Editing a minibinder against a peptidase S9 domain

The starting design is a 78-residue minibinder that lays its third strand along a strand of the target, a peptidase S9 prolyl oligopeptidase catalytic domain-containing protein from unclassified Candidatus Rokubacteria. Its two helices rest against the target on either side. All structures and binding outcomes here are computed predictions, not measurements.

Target: MVKEQRAADRVIVLGFSAGGFMAVNLGCHAPALVRGVGVAAGGPYRCGVGVDAGLQCMLGQHVNGEKSATECRGAMGASSARVRASLWHGSNDVVVNPVNLDALALMFARLAGVTASTEDRREGAVYSLYRDASGRPWLETWLIPGMGHAWSGGDIRATHTYPPGPSATERMLDFLLE

Starting design: MEISKEQIEEIKKKLEKLIEEGKIDQANIFIIKDGKIKIKLKNLSDKNLKELVFKENEELIKDLSKYFEGELIIIKEK

Computed backbone of the complex, before any changes:
Amino acid sequence: MVKEQRAADRVIVLGFSAGGFMAVNLGCHAPALVRGVGVAAGGPYRCGVGVDAGLQCMLGQHVNGEKSATECRGAMGASSARVRASLWHGSNDVVVNPVNLDALALMFARLAGVTASTEDRREGAVYSLYRDASGRPWLETWLIPGMGHAWSGGDIRATHTYPPGPSATERMLDFLLE
Amino acid sequence: MEISKEQIEEIKKKLEKLIEEGKIDQANIFIIKDGKIKIKLKNLSDKNLKELVFKENEELIKDLSKYFEGELIIIKEK
Repeated sequence: MVKEQRAADRVIVLGFSAGGFMAVNLGCHAPALVRGVGVAAGGPYRCGVGVDAGLQCMLGQHVNGEKSATECRGAMGASSARVRASLWHGSNDVVVNPVNLDALALMFARLAGVTASTEDRREGAVYSLYRDASGRPWLETWLIPGMGHAWSGGDIRATHTYPPGPSATERMLDFLLE
Repeated sequence: MEISKEQIEEIKKKLEKLIEEGKIDQANIFIIKDGKIKIKLKNLSDKNLKELVFKENEELIKDLSKYFEGELIIIKEK
């Protein structure tokens, strides 16, 4: 008799910049544990090729969401786990190229088998929402016009924040905990 | 680059509130800087979770530490 899988302790992983890449890595490597990821200014799984992969990801070179989805699924092995995602990027990010947002969205959409999305303007951001077959929100993207390499929202006096933008903290938590 | 200290404190306060409200069990904030991971929020009770973070990201940390820094926040649901 196969042990019945019960609701195990699950985690939500949020990450900024290097931590964003790490959050994605954990989602692919620990799919039974990671229920959702929030990524700000990151990039897709196994981005880039060879010894300079990290730099390639940052520059938007060799960034391929389809390839990342295939590799992430491979890393998940026999797991059928489905990972929800809240993905954030500034349009003026010169540290991690914004094409990484599109690649991340494609990667997570492929992993979840979700193909339909809507795009809207929300709180000044270009917002996309992907729903699963039952119509439940599964994946969202926030492209913040004018923002650089930053966490949207925050204190006007602080560095690496973007106070005019929507709160990444509040929106990620609202999305991923529900 | 990393999230500002002020924003980290805001995030910490929100996570502590969610714990008090019983909506999440615990939370941890990891700082990635100078090729290392440091723990900022100390509500980590799961030794295996810490080991997982370090183990699964070892090669990525080596690569990324050449270019930039960041933060990782892990929230354990109730």

Binder E71, I73, I75 and E77 pair through their backbones with target F16, L14, I12 and R10. The binder's second helix lies along the target helix bearing F21, M22 and L26, while its first helix meets target W151 and E170. Each round edits the binder of the reference, the best design so far.

Problem 1. Is predicted binding worse or better with K14I, L49W and E71D?

Solution. Much worse. In the first helix, binder I14 touches target T169 and E170 but cannot keep lysine's salt bridge to E170. In the third strand, D71 loses the backbone pairing with target F16. Either loss could outweigh the new contact of W49 with target V11.

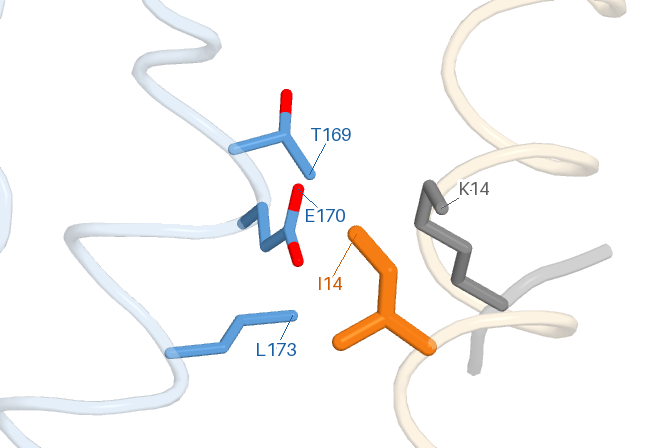
K14I near target T169, E170 and L173, with the old side chain gray, the new one orange and target residues blue. Here and below, any dashes link polar atoms that lie close in one sampled model; a bond that most other predictions lack is treated as absent in the text.

Problem 2. Do I3T, E6D, G70S and E77R reduce the binder's predicted affinity?

Solution. Yes, sharply. The variant has no reliable placement, so its contacts are unknown. Threonine is less hydrophobic than binder I3, which lies against target F16 and W151, and arginine puts a like charge where E77 pairs with target R35. Both are plausible causes.

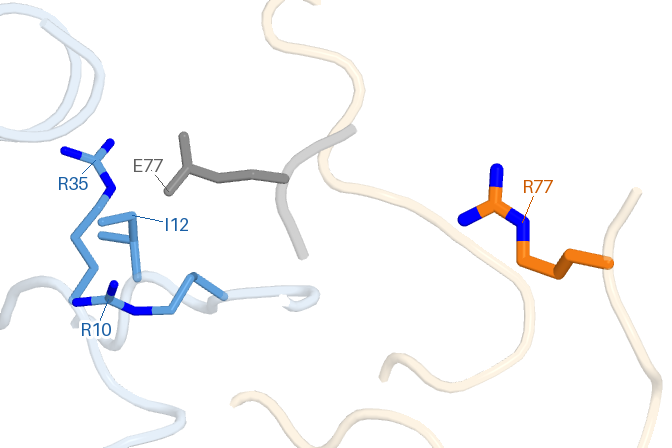
E77R near target R10, I12 and R35, with the variant laid onto the earlier pose.

Problem 3. Do L60F, E71Q and I74A weaken or strengthen modelled binding?

Solution. They weaken it greatly. In the second helix, F60 leaves target F21 and M22, keeping N25 and reaching R46, while binder E56 loses its hydrogen bonds to target N25 and H29. Alanine at strand position 74 gives up target V11 and V13. Q71 preserves its backbone pairing, so lost packing seems the likelier problem.

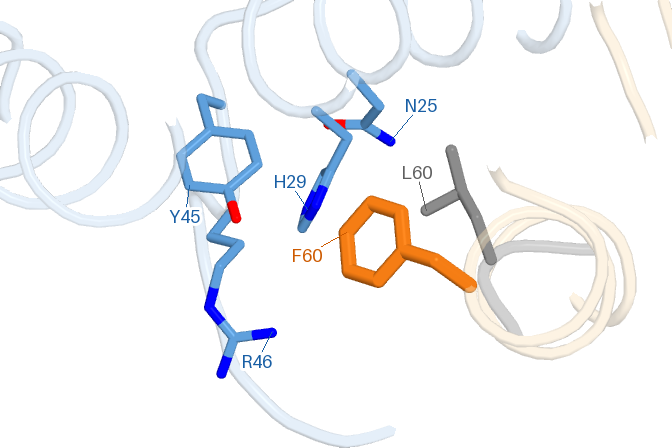
L60F near target N25, H29 and R46, with the old binder laid onto the new pose.

Problem 4. Suppose someone swaps in M1S, I37E, N57Y and G70Y. Is that a predicted upgrade?

Solution. No, a large downgrade. Binder S1 gains hydrogen bonds to target S17 and H149, and Y70 settles against target A18 and M22. However, binder positions 32, 37 and 57 stop packing on target M22, and Y57 loses asparagine's hydrogen bond to target N25. The bulky Y70 may displace its neighbours from this hydrophobic patch.

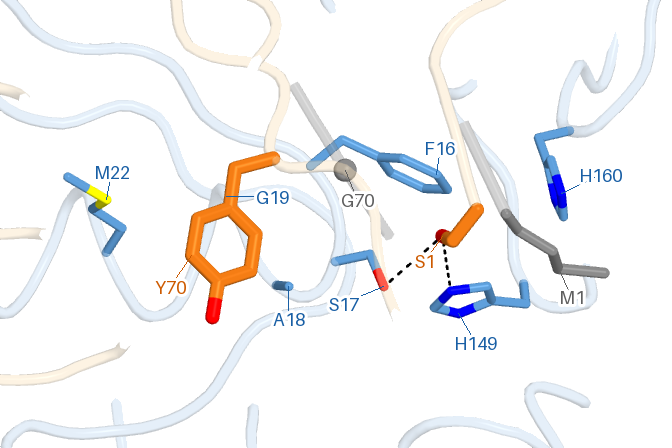
M1S and G70Y near target S17, A18, M22 and H149.

Problem 5. True or false: the E6S variant is expected to outperform the reference.

Solution. False, the two roughly tie, and the reference stays. In the first helix, binder E6 only grazes target D155 and A158, whereas serine rests on A158. Binder I3 loses target W151 and K76 its salt bridge to target D9, with little net effect.

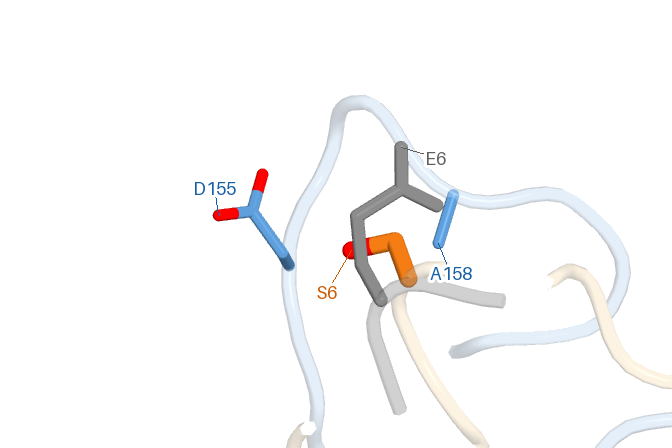
E6S near target D155 and A158.

Problem 6. Is predicted binding enhanced by L52M, L64F and E77L?

Solution. Yes, enhanced, and all three enter the reference. In the second helix, the longer M52 reaches target L26 and L33, which leucine only brushes. F64 keeps target F21 and trades A18 for G54, which binder Y67 vacates. L77 gives up the salt bridge to target R35 but keeps its backbone pairing and packs on target R10, I12 and R35. Fuller nonpolar contact probably helps, though no edit can be credited alone.

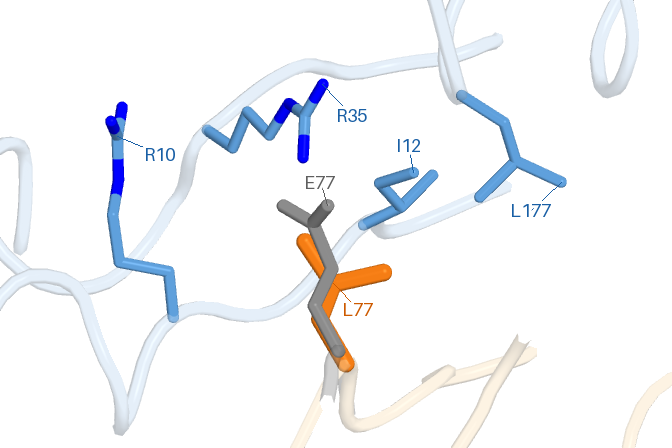
E77L near target R10, I12 and R35.

Problem 7. Is modelled binding worse or better with I3L, N48D, Y67K and I74V?

Solution. Better, and all four are carried forward. Binder L3 touches target F16 and W151 as isoleucine does, and V74 keeps target V11 but loses V13. Positions 48 and 67 in the second helix have no stable target contact before or after. The contacts do not explain the gain.

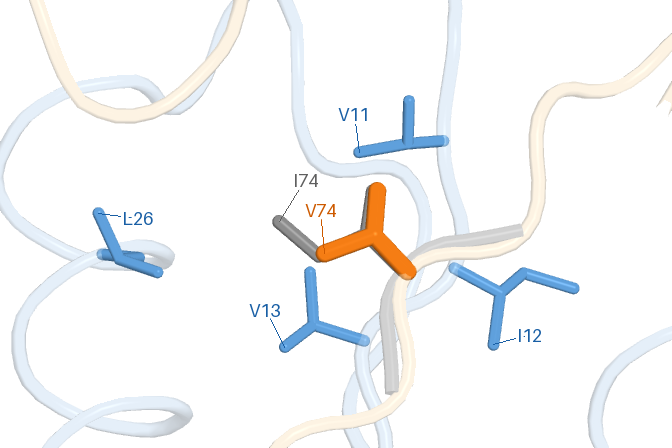
I74V near target V11 and V13.

Problem 8. Do E2R, L3V and L15F reduce predicted affinity?

Solution. Yes, they reduce it. The shorter V3 loses target F16 and W151, and binder I11 also leaves W151. Positions 2 and 15 stay at the margin of the interface. Valine may be too small to cover this aromatic pair.

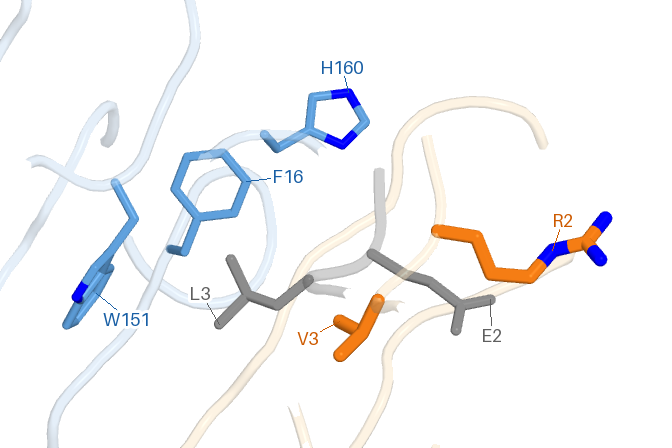
L3V and E2R near target F16, W151 and H160.

Problem 9. Do M1E, L15F and L60F weaken or strengthen computed binding?

Solution. They weaken it. Binder E1 hydrogen-bonds to target H160 but loses H149, F15 meets target L173, and F60 keeps target M22 while exchanging N25 for F21. Meanwhile binder L3 leaves target F16 and I11 leaves target W151. Both rounds with L15F lose that I11 contact, hinting that the ring unsettles the first helix.

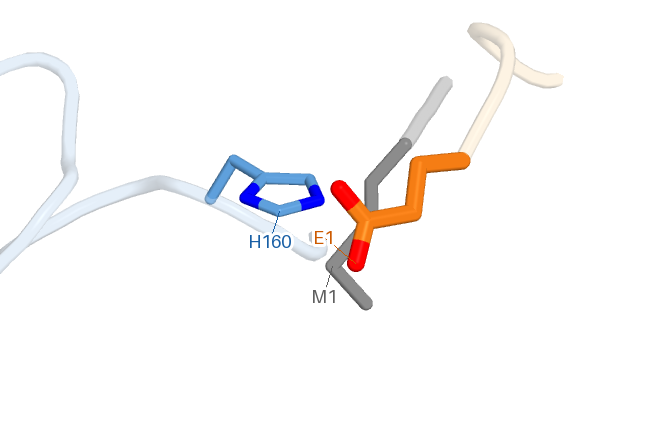
M1E near target H160, with the old binder laid onto the new pose.

Problem 10. Suppose someone swaps in E10K, V53E and I73V. Is that an expected upgrade?

Solution. No, a downgrade. Binder K10 removes a like-charge approach to target D155, and V73 keeps both pairing and packing with target L14. E53, in the second helix, loses only a glancing touch with target L26. These contacts offer no clear reason for the decline.

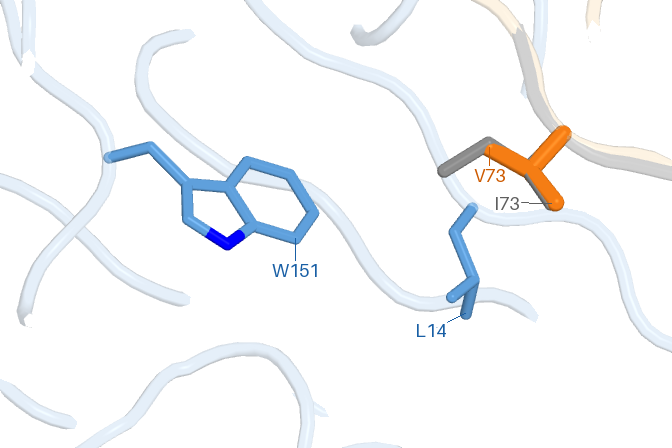
I73V near target L14 and W151.

Problem 11. True or false: the variant with I32W, L77E and K78Q is predicted to outperform the reference.

Solution. False, it underperforms. E77 restores the salt bridge to target R35 but loses the backbone pairing with target R10, and Q78 drops a hydrogen bond to target R6. In the first strand, W32 keeps target M22 and trades A18 for G19, while binder L60 leaves M22 and F68 leaves target S17 and F21. A loosened tail and crowding by tryptophan may both contribute.

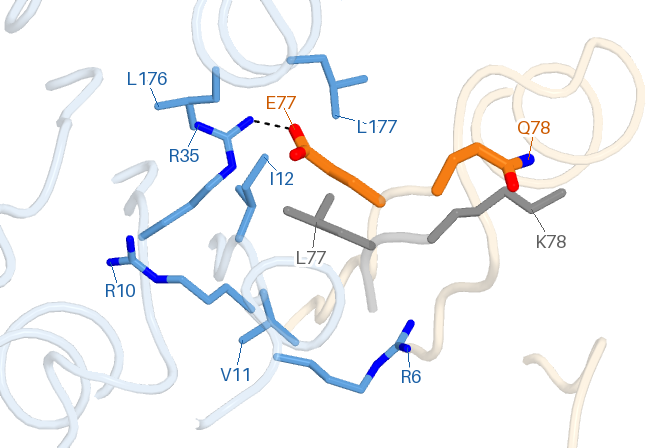
L77E and K78Q near target R6, R10, I12 and R35.

Problem 12. Is modelled binding enhanced by L3I, I37V, V53I and F54K?

Solution. No, diminished. Binder I3 still touches target F16 and W151, I53 still skims target L26, and positions 37 and 54 remain off the interface. Elsewhere, binder M52 loses target L33 while the first helix gains contacts, leaving the cause unclear.

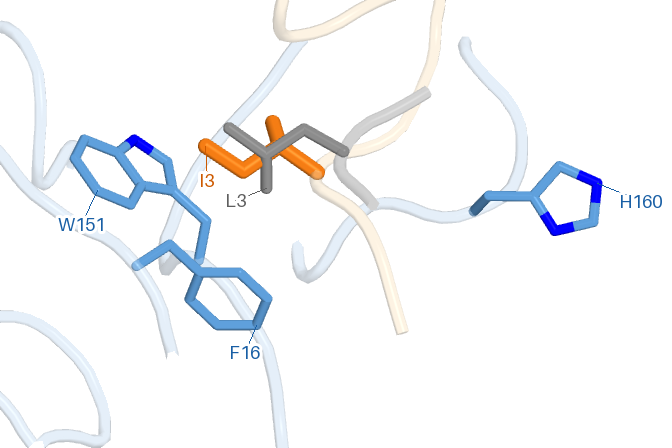
L3I near target F16, W151 and H160.

Problem 13. Is predicted binding worse or better with F54Y, F64V, L77E and K78E?

Solution. Far worse, and the binder shifts position. The small V64 touches target M22 in place of F21. E77 again forms its salt bridge but loses the pairing with target R10, and E78 lets go of target R6. Y54 stays off the interface. Weakening the helix packing and the tail together may allow the shift.

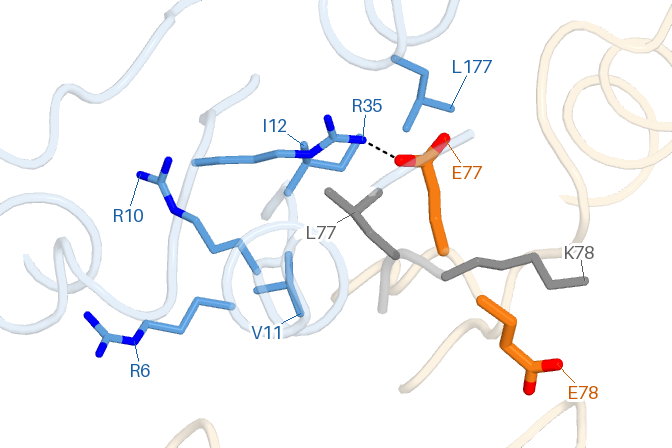
L77E and K78E near target R6, R10, I12 and R35.

Problem 14. Does E69P reduce predicted affinity?

Solution. No, it raises it, and the edit joins the reference. In the loop before the third strand, P69 retains the backbone hydrogen bonds to target S17 and A18, presumably through its carbonyl. Binder F68 gains target V95, F64 gains target A18 and M52 gains target A30, although V74 loses target V11. Proline restricts backbone rotation and may hold the loop in a shape that fits.

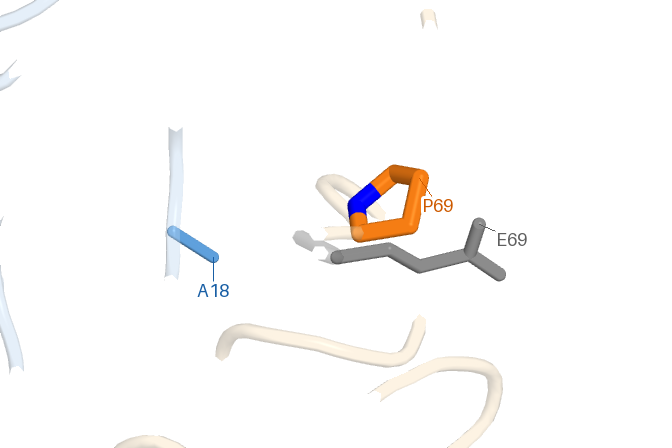
E69P beside target A18.

Problem 15. Do E6L, I11V, E71V and L72F weaken or strengthen modelled binding?

Solution. They weaken it greatly. Binder L6 gains target R157 and A158, but the shorter V11 leaves target W151, and binder Q7 loses its hydrogen bond to the W151 backbone. V71 keeps its strand pairing. F72 retains target V13, G19 and M22 but loses A23, perhaps because a ring fits poorly between the target's strand and helix.

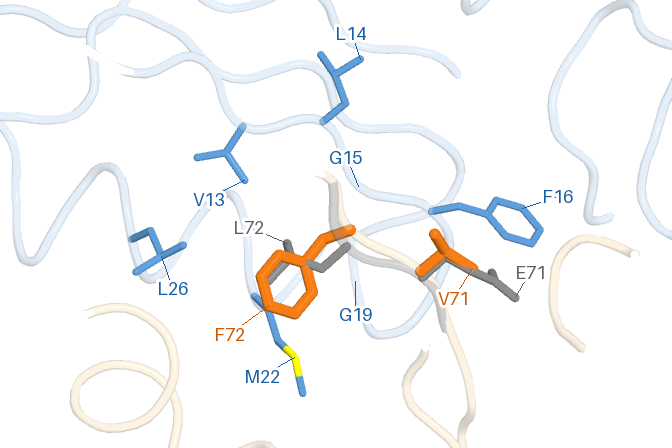
L72F and E71V near target V13, F16, G19 and M22.

The best design comes from round 14 and carries I3L, N48D, L52M, L64F, Y67K, E69P, I74V and E77L. Its predicted binding is far better than the start's, and its modelled interface is confident.

Final design: MELSKEQIEEIKKKLEKLIEEGKIDQANIFIIKDGKIKIKLKNLSDKDLKEMVFKENEELIKDFSKKFPGELIVIKLK

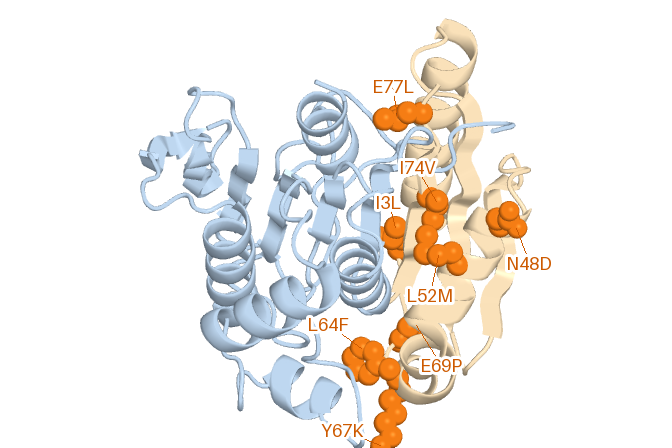
The final complex, with the target pale blue, the binder pale orange and side chains that differ from the start as orange spheres.

The predictions favor a binder that pairs its backbone along target R10 to F16 through positions 71, 73, 75 and 77, entering that strand from a proline at 69. They favor nonpolar cover for the neighbouring target helix: methionine at 52, leucine at 60 and 72, isoleucine at 32 and 61, and phenylalanine at 64 and 68. Binder E56 and N57 supply hydrogen bonds to target N25 and H29. On the other side, binder L3 and I11 cover target W151 and K14 pairs with target E170, while L77 meets target I12 at the strand's end.

The predictions discourage shrinking binder positions 3, 11 or 64, placing aromatics at 15, 32, 60, 70 or 72, and giving up backbone pairing even where a salt bridge is gained. These cautions are tentative, since each comes from edits made together, and only E69P shows a predicted gain on its own.